# Shaping a nanobody against acyl-CoA dehydrogenase

The target is acyl-CoA dehydrogenase from Enterobacterales, possibly just one domain of it.

Target sequence: MKKIVLTLLLASSFTMAHAGEYVKRNGALSLLTGNGTAEFSINASHGNASGVCNMEGIAESVGAGTGQRNRWAFSDSSSACVAVISELKDGSVNVMTRSCENYCGVSAAGSMDGRYKKK

Starting nanobody, numbered sequentially along its chain: QVQLVETGGGLVQPGGSLKLSCAASGSISSFIAIGWYRQAPGKQRELVATMLLGDNIYSEDSVKGRFTISRDNAKNTVYLQMNSLKPEDTAVYYCNALSLVRDLPDYWGQGTQVTVSS

Computed backbone of the complex, before any changes:
Amino acid sequence: MKKIVLTLLLASSFTMAHAGEYVKRNGALSLLTGNGTAEFSINASHGNASGVCNMEGIAESVGAGTGQRNRWAFSDSSSACVAVISELKDGSVNVMTRSCENYCGVSAAGSMDGRYKKK
Amino acid sequence: QVQLVETGGGLVQPGGSLKLSCAASGSISSFIAIGWYRQAPGKQRELVATMLLGDNIYSEDSVKGRFTISRDNAKNTVYLQMNSLKPEDTAVYYCNALSLVRDLPDYWGQGTQVTVSS
Repeated sequence: MKKIVLTLLLASSFTMAHAGEYVKRNGALSLLTGNGTAEFSINASHGNASGVCNMEGIAESVGAGTGQRNRWAFSDSSSACVAVISELKDGSVNVMTRSCENYCGVSAAGSMDGRYKKK
Repeated sequence: QVQLVETGGGLVQPGGSLKLSCAASGSISSFIAIGWYRQAPGKQRELVATMLLGDNIYSEDSVKGRFTISRDNAKNTVYLQMNSLKPEDTAVYYCNALSLVRDLPDYWGQGTQVTVSS
């Protein structure tokens, strides 16, 4: 009896990873999304000040809200830091952080928040 | 538009236990964080424990191993089980919920008093 090897089963149902670069005034966001996660990197400041925020991590998908394509949440098991990354229907990405000052110089706290537009 | 009501506070001896409840007037499954803060007399409000989306939990070091946060989505309620209570746990305990909706503020309960004294 001839065994059928179906390479079609291996080629189907794979979720593609998606990469994006996003910017706002004094901020940059990189996303690599797929398989229910978003690997992210945020670099931001309030301007020409010497303080910056740098935050990197893996956020988990938490289901999109109204007006959103996707939404991910990041939490740090060593602090109360929470970041919510929301892809809006126009392709822009909103970042909201809470208690994430440990990723920032003192003068840069809050600078990661806001709407980032695709580069 | 969402109200949070804390119950379960009271007077307890050192080493005792209390279980606080935070009942929400709406669904708690839509919040990115829901948890407990406390404020002792003359001190700033401080985070005690919080539950995040994905059921991740953060607790302050001073309460780890003694306090346990949990939730019941069907009852729209979050709990704080407090064991091995110490006098320094004396405070007003507040429930707090962080919404994902940009235009909505955080929600705070009115607080429940916990007093630990002999």

All the structures and binding changes described here are a computational model's predictions, not measurements.

## Trial 1: L52V/L53E/L100F

The starting nanobody has no reliable placement on the target, so Leu52 and Leu53 in CDR2 and Leu100 in CDR3 have no known partners. Swapping them for valine, glutamate and phenylalanine is predicted to impair binding. The variant cannot be placed either, leaving no contacts to explain why.

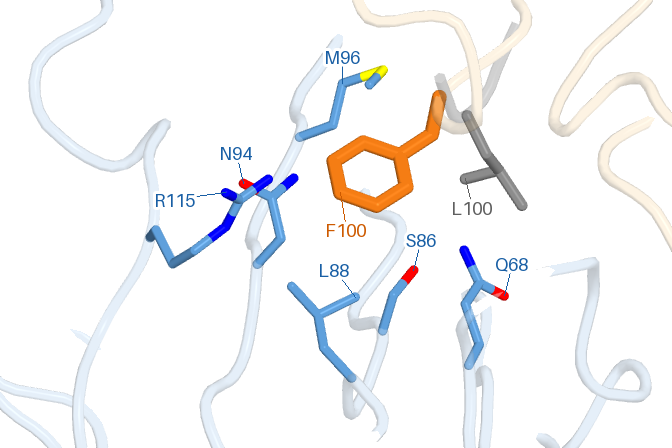
L100F near the target's Leu88, Asn94 and Met96, with the old side chain gray, the new one orange and target residues blue. Only one of the repeated predictions is pictured each time, with dashes for its possible hydrogen bonds; the description keeps to bonds found in a majority of the models.

## Trial 2: N96S/L98K

Two CDR3 residues of the starting design change: Asn96 shortens to serine, and Leu98 becomes a positively charged lysine. The calculation disfavors the pair. The binding mode remains uncertain, so the cause is unclear.

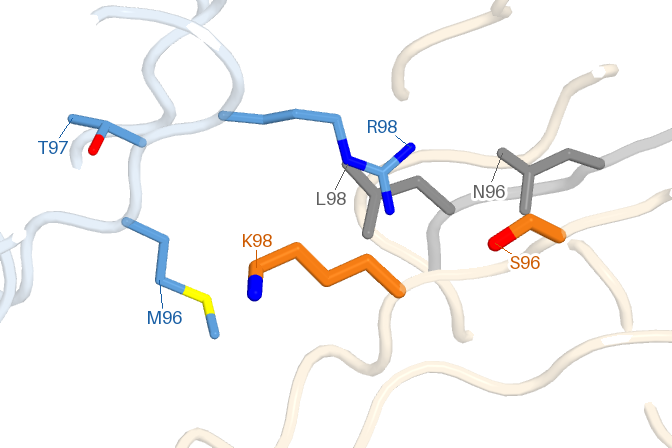
N96S/L98K beside the target's Met96, Thr97 and Arg98.

## Trial 3: N56F/L98A

Again from the start, Asn56 in CDR2 gains an aromatic ring while Leu98 is trimmed to alanine. Predicted affinity is lower. No dependable interface emerges, and the starting design remains the current lead.

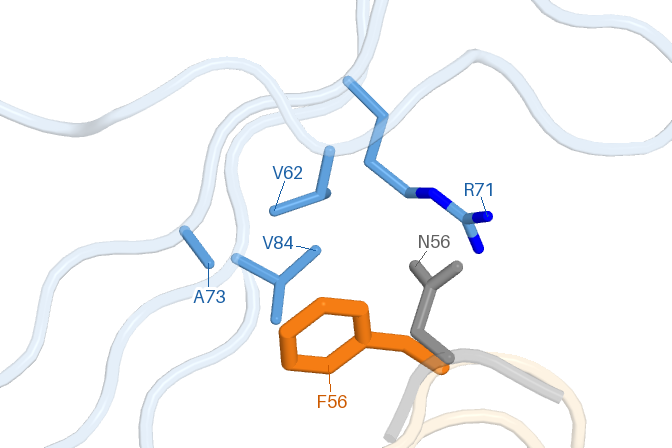
N56F with the target's Val62, Arg71, Ala73 and Val84.

## Trial 4: L53Y

Leu53 in CDR2, still without an assigned partner, becomes tyrosine. The predicted effect is strongly positive, and this variant becomes the current lead.

The nanobody now has a well-defined position. Tyr53 lies against the target's Glu60, Val62 and Ala73 and makes a backbone hydrogen bond to Ser75. A broad ring probably covers the small side chains on and beside these strands better than leucine can.

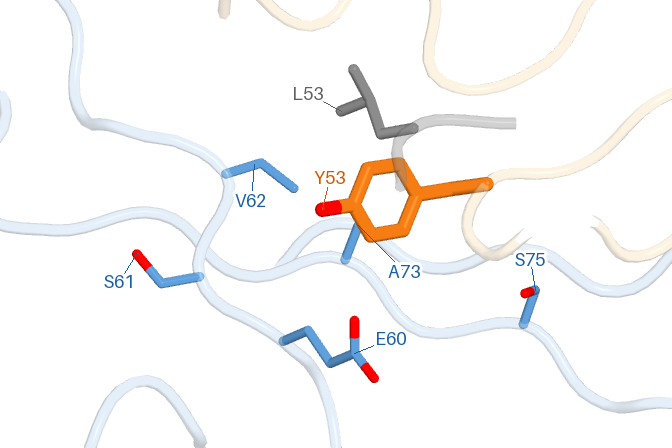
L53Y among the target's Glu60, Val62, Ala73 and Ser75.

## Trial 5: L52I/Y53E

Leu52, which rests against the target's Ser75 and Ala80, becomes isoleucine, and Tyr53 becomes glutamate. Together they are predicted to impair binding severely. The model can no longer place the nanobody. Putting a carboxylate by the target's Val62, Ala73 and acidic Glu60 is a plausible cause, though isoleucine may contribute.

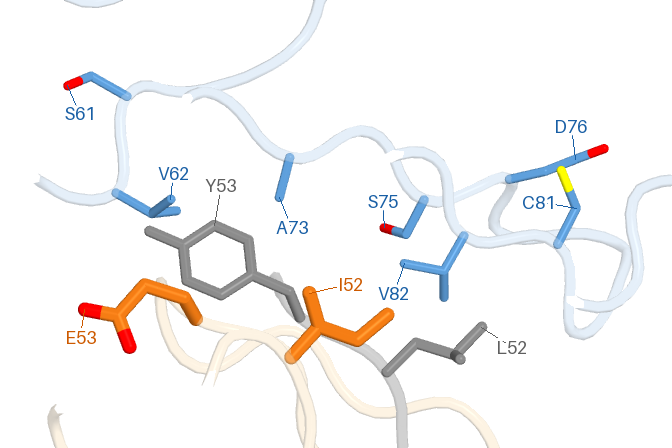
L52I/Y53E near the target's Val62, Ala73, Ser75 and Val82.

## Trial 6: Y53L/L98F

Tyr53 reverts to leucine, and the binder's Leu98, which touches the target's Arg98, becomes phenylalanine. The predicted effect is negative.

In a rearranged complex, Phe98 reaches the target's Val82, Val84, Met96 and Arg98, while Leu53 keeps only Ala73. The added CDR3 packing apparently cannot make up for what CDR2 gives up.

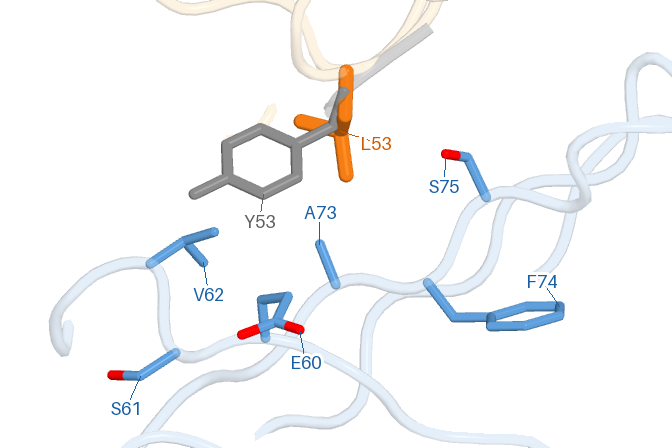
Y53L with the target's Glu60, Val62, Ala73 and Ser75.

## Trial 7: L52K/I57T/L98G

Lysine replaces Leu52 beside the target's Ser75 and Ala80. Ile57, with no consistent partner, becomes threonine, and Leu98, against the target's Arg98, becomes glycine. The calculation favors this set, and all three mutations enter the current lead.

Lys52 hydrogen-bonds to the target's Ser75 and the backbone of Asp76, Ser79 and Cys81, while lying against Ala80 and Val82. An amine on a long stalk suits a loop offering backbone oxygens. Thr57 stays unengaged, and Gly98 only grazes the target's Arg98.

The nanobody also repositions. Its Ile32 gains the target's Met96 and Arg98, Tyr53 trades its Ala73 and Ser75 contacts for a hydrogen bond to Arg71, and Asn56 loses its bond to Ser75. Lysine is an appealing explanation, but the credit cannot be divided.

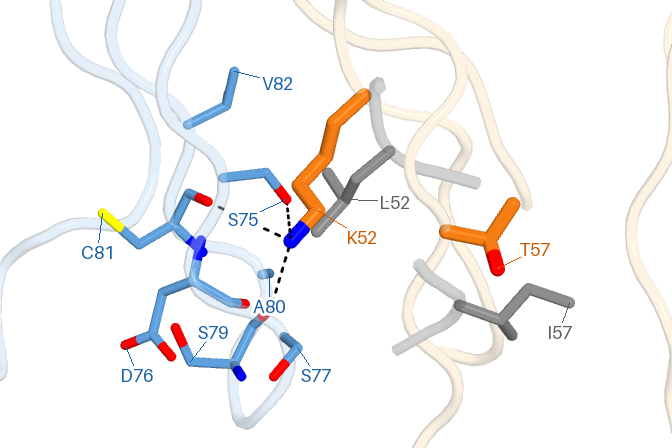
L52K/I57T by the target's Ser75, Asp76, Ser79 and Cys81.

## Trial 8: T50Y/Y53D

In CDR2, Thr50 touches the target's Ala80, and Tyr53 now spans Val62, Arg71 and Val84. They become tyrosine and aspartate, respectively. Predicted affinity is much lower, with no trustworthy binding mode. Aspartate is probably too short and polar to cover the valines, and a ring at 50 may crowd the target's loop.

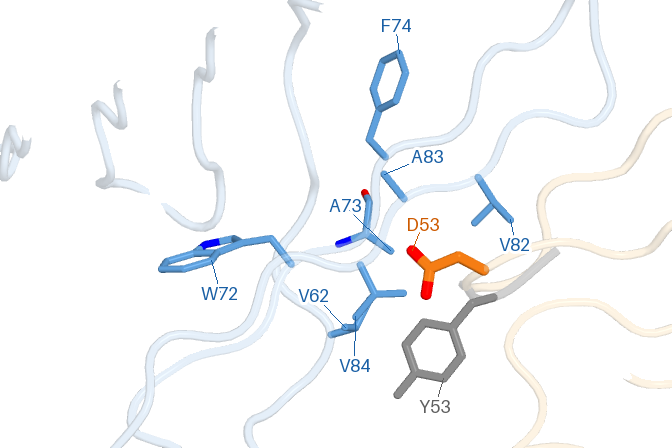
Y53D near the target's Val62, Ala73, Val82 and Val84.

## Trial 9: D106Y

Asp106 in CDR3 forms a salt bridge with the target's Arg98 and is changed to tyrosine. This mutation alone is strongly disfavored by the calculation.

Tyr106 still touches that arginine, but the nanobody moves. Ile32 loses the target's Met96 and Arg98, Lys52 loses its bond to Cys81, and the binder's Arg102 approaches the like-charged target Arg115. New contacts from Leu100 and Leu104 do not compensate, suggesting that the salt bridge helps orient the whole interface.

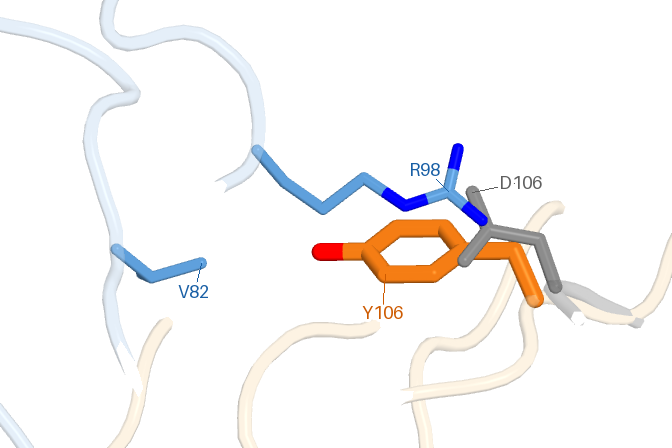
D106Y with the target's Val82 and Arg98.

## Trial 10: I32R/G54A/L100I

Ile32 in CDR1 nestles among the target's Val82, Val84, Met96, Thr97 and Arg98, and becomes arginine. Gly54, which brushes Val62, becomes alanine, and Leu100, against Val84, becomes isoleucine. The predicted effect is sharply negative, and the complex is no longer well defined. The likeliest problem is a positive charge on a greasy patch beside the target's own arginine.

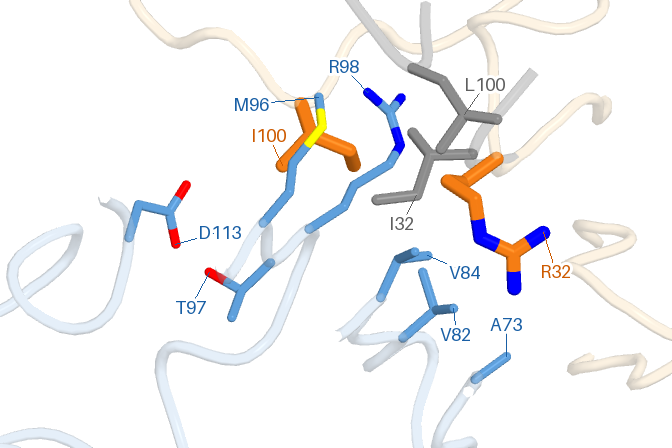
I32R/L100I near the target's Val82, Val84, Met96 and Arg98.

## Trial 11: I32L/Y58M/D106R

Ile32 becomes leucine on that same patch. Tyr58 in CDR2, lying along the target's Ser78, Ser79 and Ala80, becomes methionine, and the salt-bridging Asp106 becomes arginine. The combination is predicted to impair binding greatly, and no reliable placement survives. Charge reversal opposite the target's Arg98 could suffice, so this says little about leucine or methionine individually.

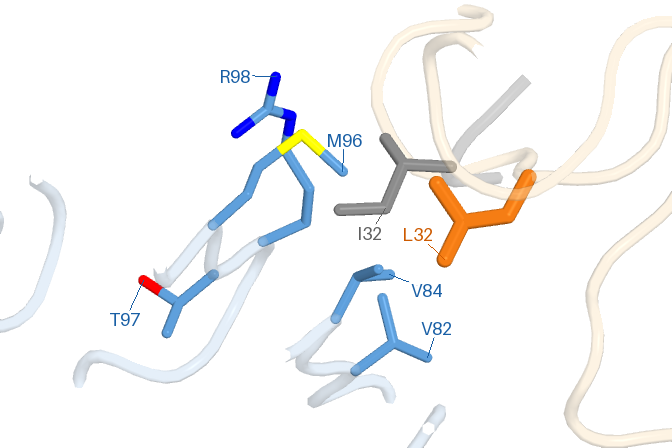
I32L with the target's Val82, Val84, Met96, Thr97 and Arg98.

## Trial 12: I32T

Only Ile32 changes, from a hydrocarbon wedged between the target's valines and Met96 to the smaller, polar threonine. Predicted affinity is far lower.

Thr32 just skims the target's Val82 and Val84. Tyr53 picks up Ala73 but loses Val84 and its hydrogen bond to Arg71. Both side chains at 32 are beta-branched, so isoleucine's nonpolar bulk seems to be what matters, perhaps also supporting the tyrosine.

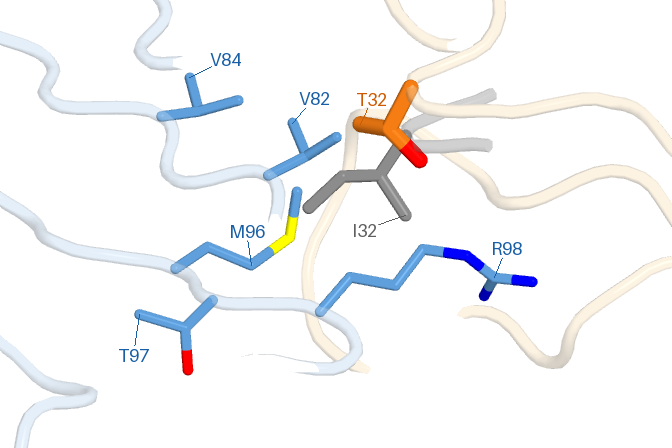
I32T facing the target's Val82, Val84 and Met96.

## Trial 13: K52A/Y53L/G54K

Lys52, bonded into the target's loop, becomes alanine. Tyr53, bonded to Arg71, becomes leucine, and Gly54, near Val62, becomes lysine. The calculation strongly disfavors the result.

Ala52 retains only the target's Val82, while Leu53 and Lys54 both meet Val62. Asn56 regains a hydrogen bond to Ser75, evidently too little to replace those lost at 52 and 53.

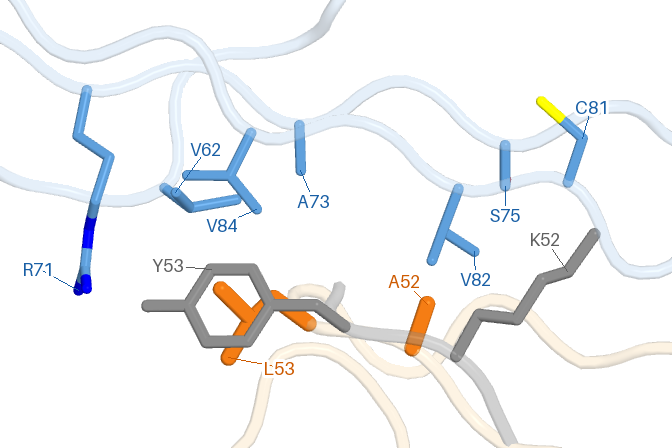
K52A/Y53L with the target's Val62, Arg71, Ser75 and Val82.

## Trial 14: Y58R

Tyr58, set against the target's Ser78, Ser79 and Ala80, becomes arginine. The predicted effect is large and negative: this mutation alone leaves the nanobody's position uncertain. These small loop residues probably suit a flat, neutral ring better than a flexible, charged chain.

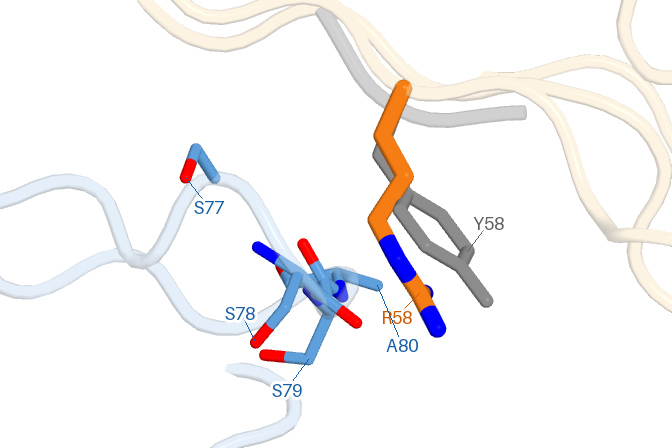
Y58R beside the target's loop from Ser77 to Ala80.

## Trial 15: K52I/Y53S/L100W

The hydrogen-bonding Lys52 and Tyr53 become isoleucine and serine, while Leu100, against the target's Val84, grows into tryptophan. These mutations are predicted to impair binding substantially.

Ile52 touches the target's Ser75 and Val82 without hydrogen bonds, and Ser53 reaches only Val62. The nanobody reorients, with Trp100 covering Val82, Val84, Met96 and Arg98 and Ile32 moving toward Val62 and Arg71. As in trial 6, a larger CDR3 ring does not seem to offset a stripped-down CDR2.

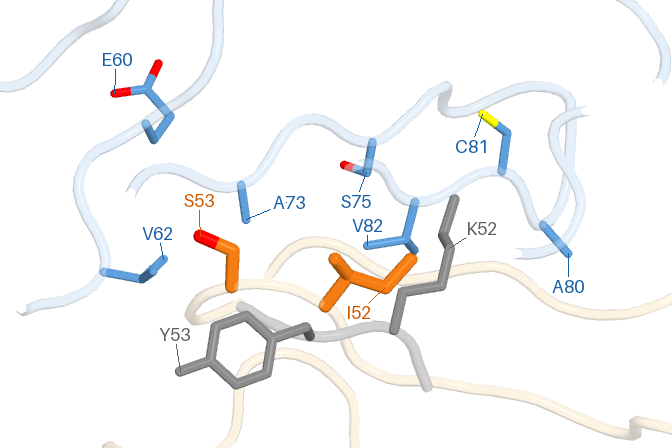
K52I/Y53S near the target's Val62, Ser75, Ala80 and Val82.

## Trial 16: Y58D/G98Y/L100D

Aspartates replace Tyr58, on the target's serine-rich loop, and Leu100, on its Val84. Gly98, at the edge of the target's Arg98, becomes tyrosine. Predicted affinity is dramatically lower, and the model finds no convincing complex. Putting charges in place of packing residues may be costly, and the new ring may lack room.

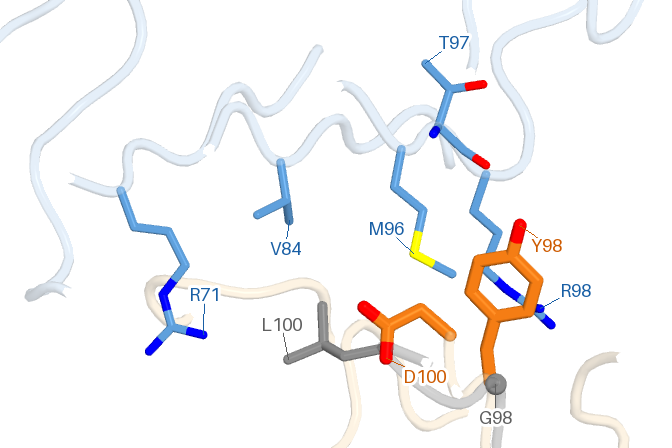
G98Y/L100D with the target's Arg71, Val84, Met96 and Arg98.

## Trial 17: N56Y/L104N

Asn56 in CDR2, touching the target's Ser75, becomes tyrosine. Leu104 in CDR3, which makes no lasting contact, becomes asparagine. The pair is predicted to improve binding and joins the current lead.

Tyr56 extends over the target's Ala73 as well as Ser75. Lys52 now also rests against Cys81, and Arg102 reaches Met96. Asn104 remains unengaged, so the ring is the more direct explanation, although removing an unused hydrophobic side chain could also help.

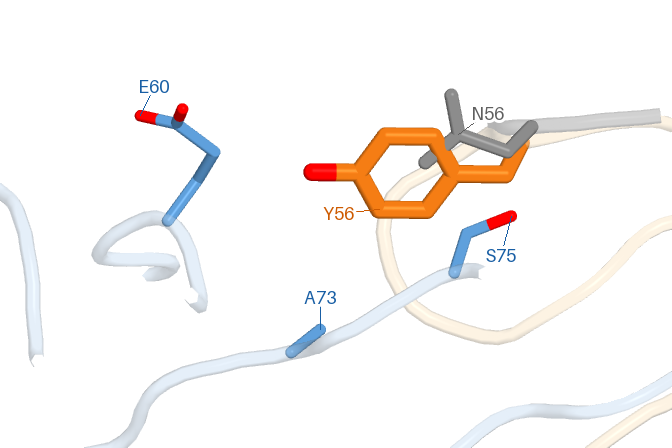
N56Y by the target's Glu60, Ala73 and Ser75.

## Trial 18: Y53V/S99W/D106K

Tyr53, spanning the target's Val62, Arg71 and Val84, becomes valine. Ser99, in faint contact with Met96, becomes tryptophan, and the salt-bridging Asp106 becomes lysine. The calculation heavily disfavors this variant.

Val53 only brushes the target's Ala73, Val82 and Val84, Trp99 adds little, and Lys106 has no regular partner. Thr50 gains Ala80, but the contacts added in trial 17 disappear. Losing both the tyrosine and the salt bridge probably explains the drop.

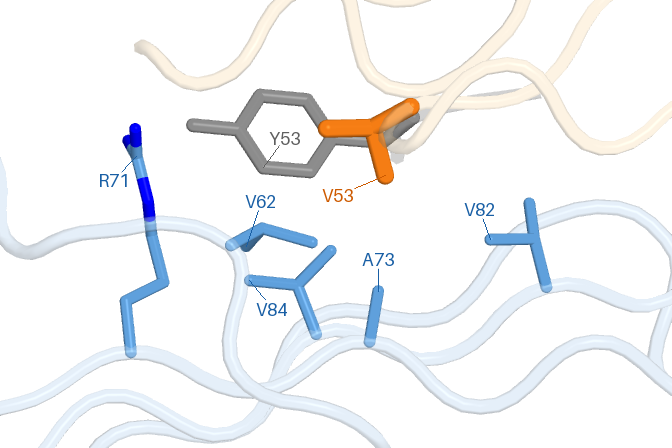
Y53V with the target's Val62, Arg71, Ala73, Val82 and Val84.

## Trial 19: Y53W/Y56F/G98S

Tyr53, bonded to the target's Arg71, becomes tryptophan. Tyr56, over Ala73 and Ser75, becomes phenylalanine, and Gly98, by the target's Arg98, becomes serine. The predicted effect is strongly negative.

In an altered orientation, Trp53 hydrogen-bonds to the target's Glu60 and spreads across Val62, Ala73, Phe74, Ser75 and Val82. Ser98 bonds to the target's Arg98, and Leu100 gains Val82 and Arg98. However, Phe56 disengages, and Ile32 leaves Val82, Met96 and Thr97. The new contacts may come at the expense of more valuable ones.

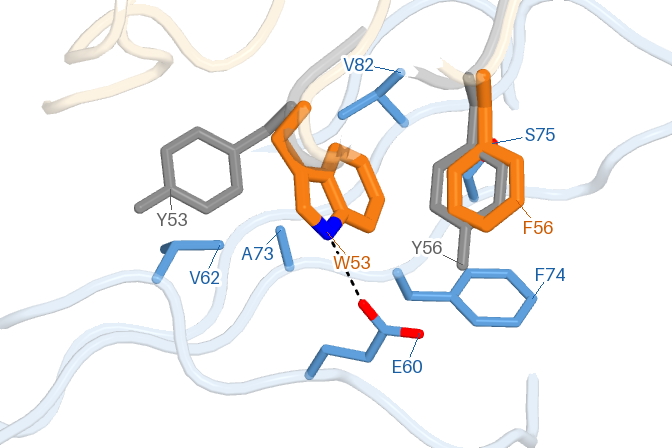
Y53W/Y56F near the target's Glu60, Val62, Ala73 and Ser75.

## What this target wants

The best design is the one from trial 17, carrying L52K/L53Y/N56Y/I57T/L98G/L104N. It has a confidently modelled interface and much higher predicted affinity than the start.

Final sequence: QVQLVETGGGLVQPGGSLKLSCAASGSISSFIAIGWYRQAPGKQRELVATMKYGDYTYSEDSVKGRFTISRDNAKNTVYLQMNSLKPEDTAVYYCNAGSLVRDNPDYWGQGTQVTVSS

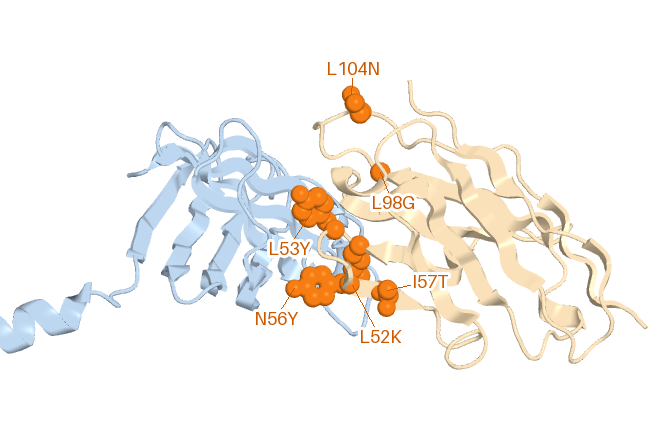
The final complex, with the target pale blue, the nanobody pale orange and side chains that differ from the start as orange spheres.

The predictions favor nonpolar cover for the target's strands, framed by specific polar contacts. Single mutations give the firmest evidence: Ile32 on the patch around the target's Val82, Val84 and Met96; Tyr53 across Val62 and Val84, bonded to Arg71; Tyr58 along Ser78 to Ala80; and acidic Asp106 opposite Arg98.

Combined mutations also support a lysine at 52 donating hydrogen bonds to the target's Ser75 and the adjoining loop, and a tyrosine at 56 over Ala73 and Ser75. In CDR3, the binder's Asn96 hydrogen-bonds to the target's Arg98, Leu100 touches Val84 and Arg102 touches Met96, though their individual value is untested.

The calculations argue against a small polar residue at 32, a charge at 58 and removal of the acid at 106. Every variant that gives up Tyr53 also fares worse, though always alongside other mutations. Extra bulk is a doubtful bargain when it moves Ile32 off its patch.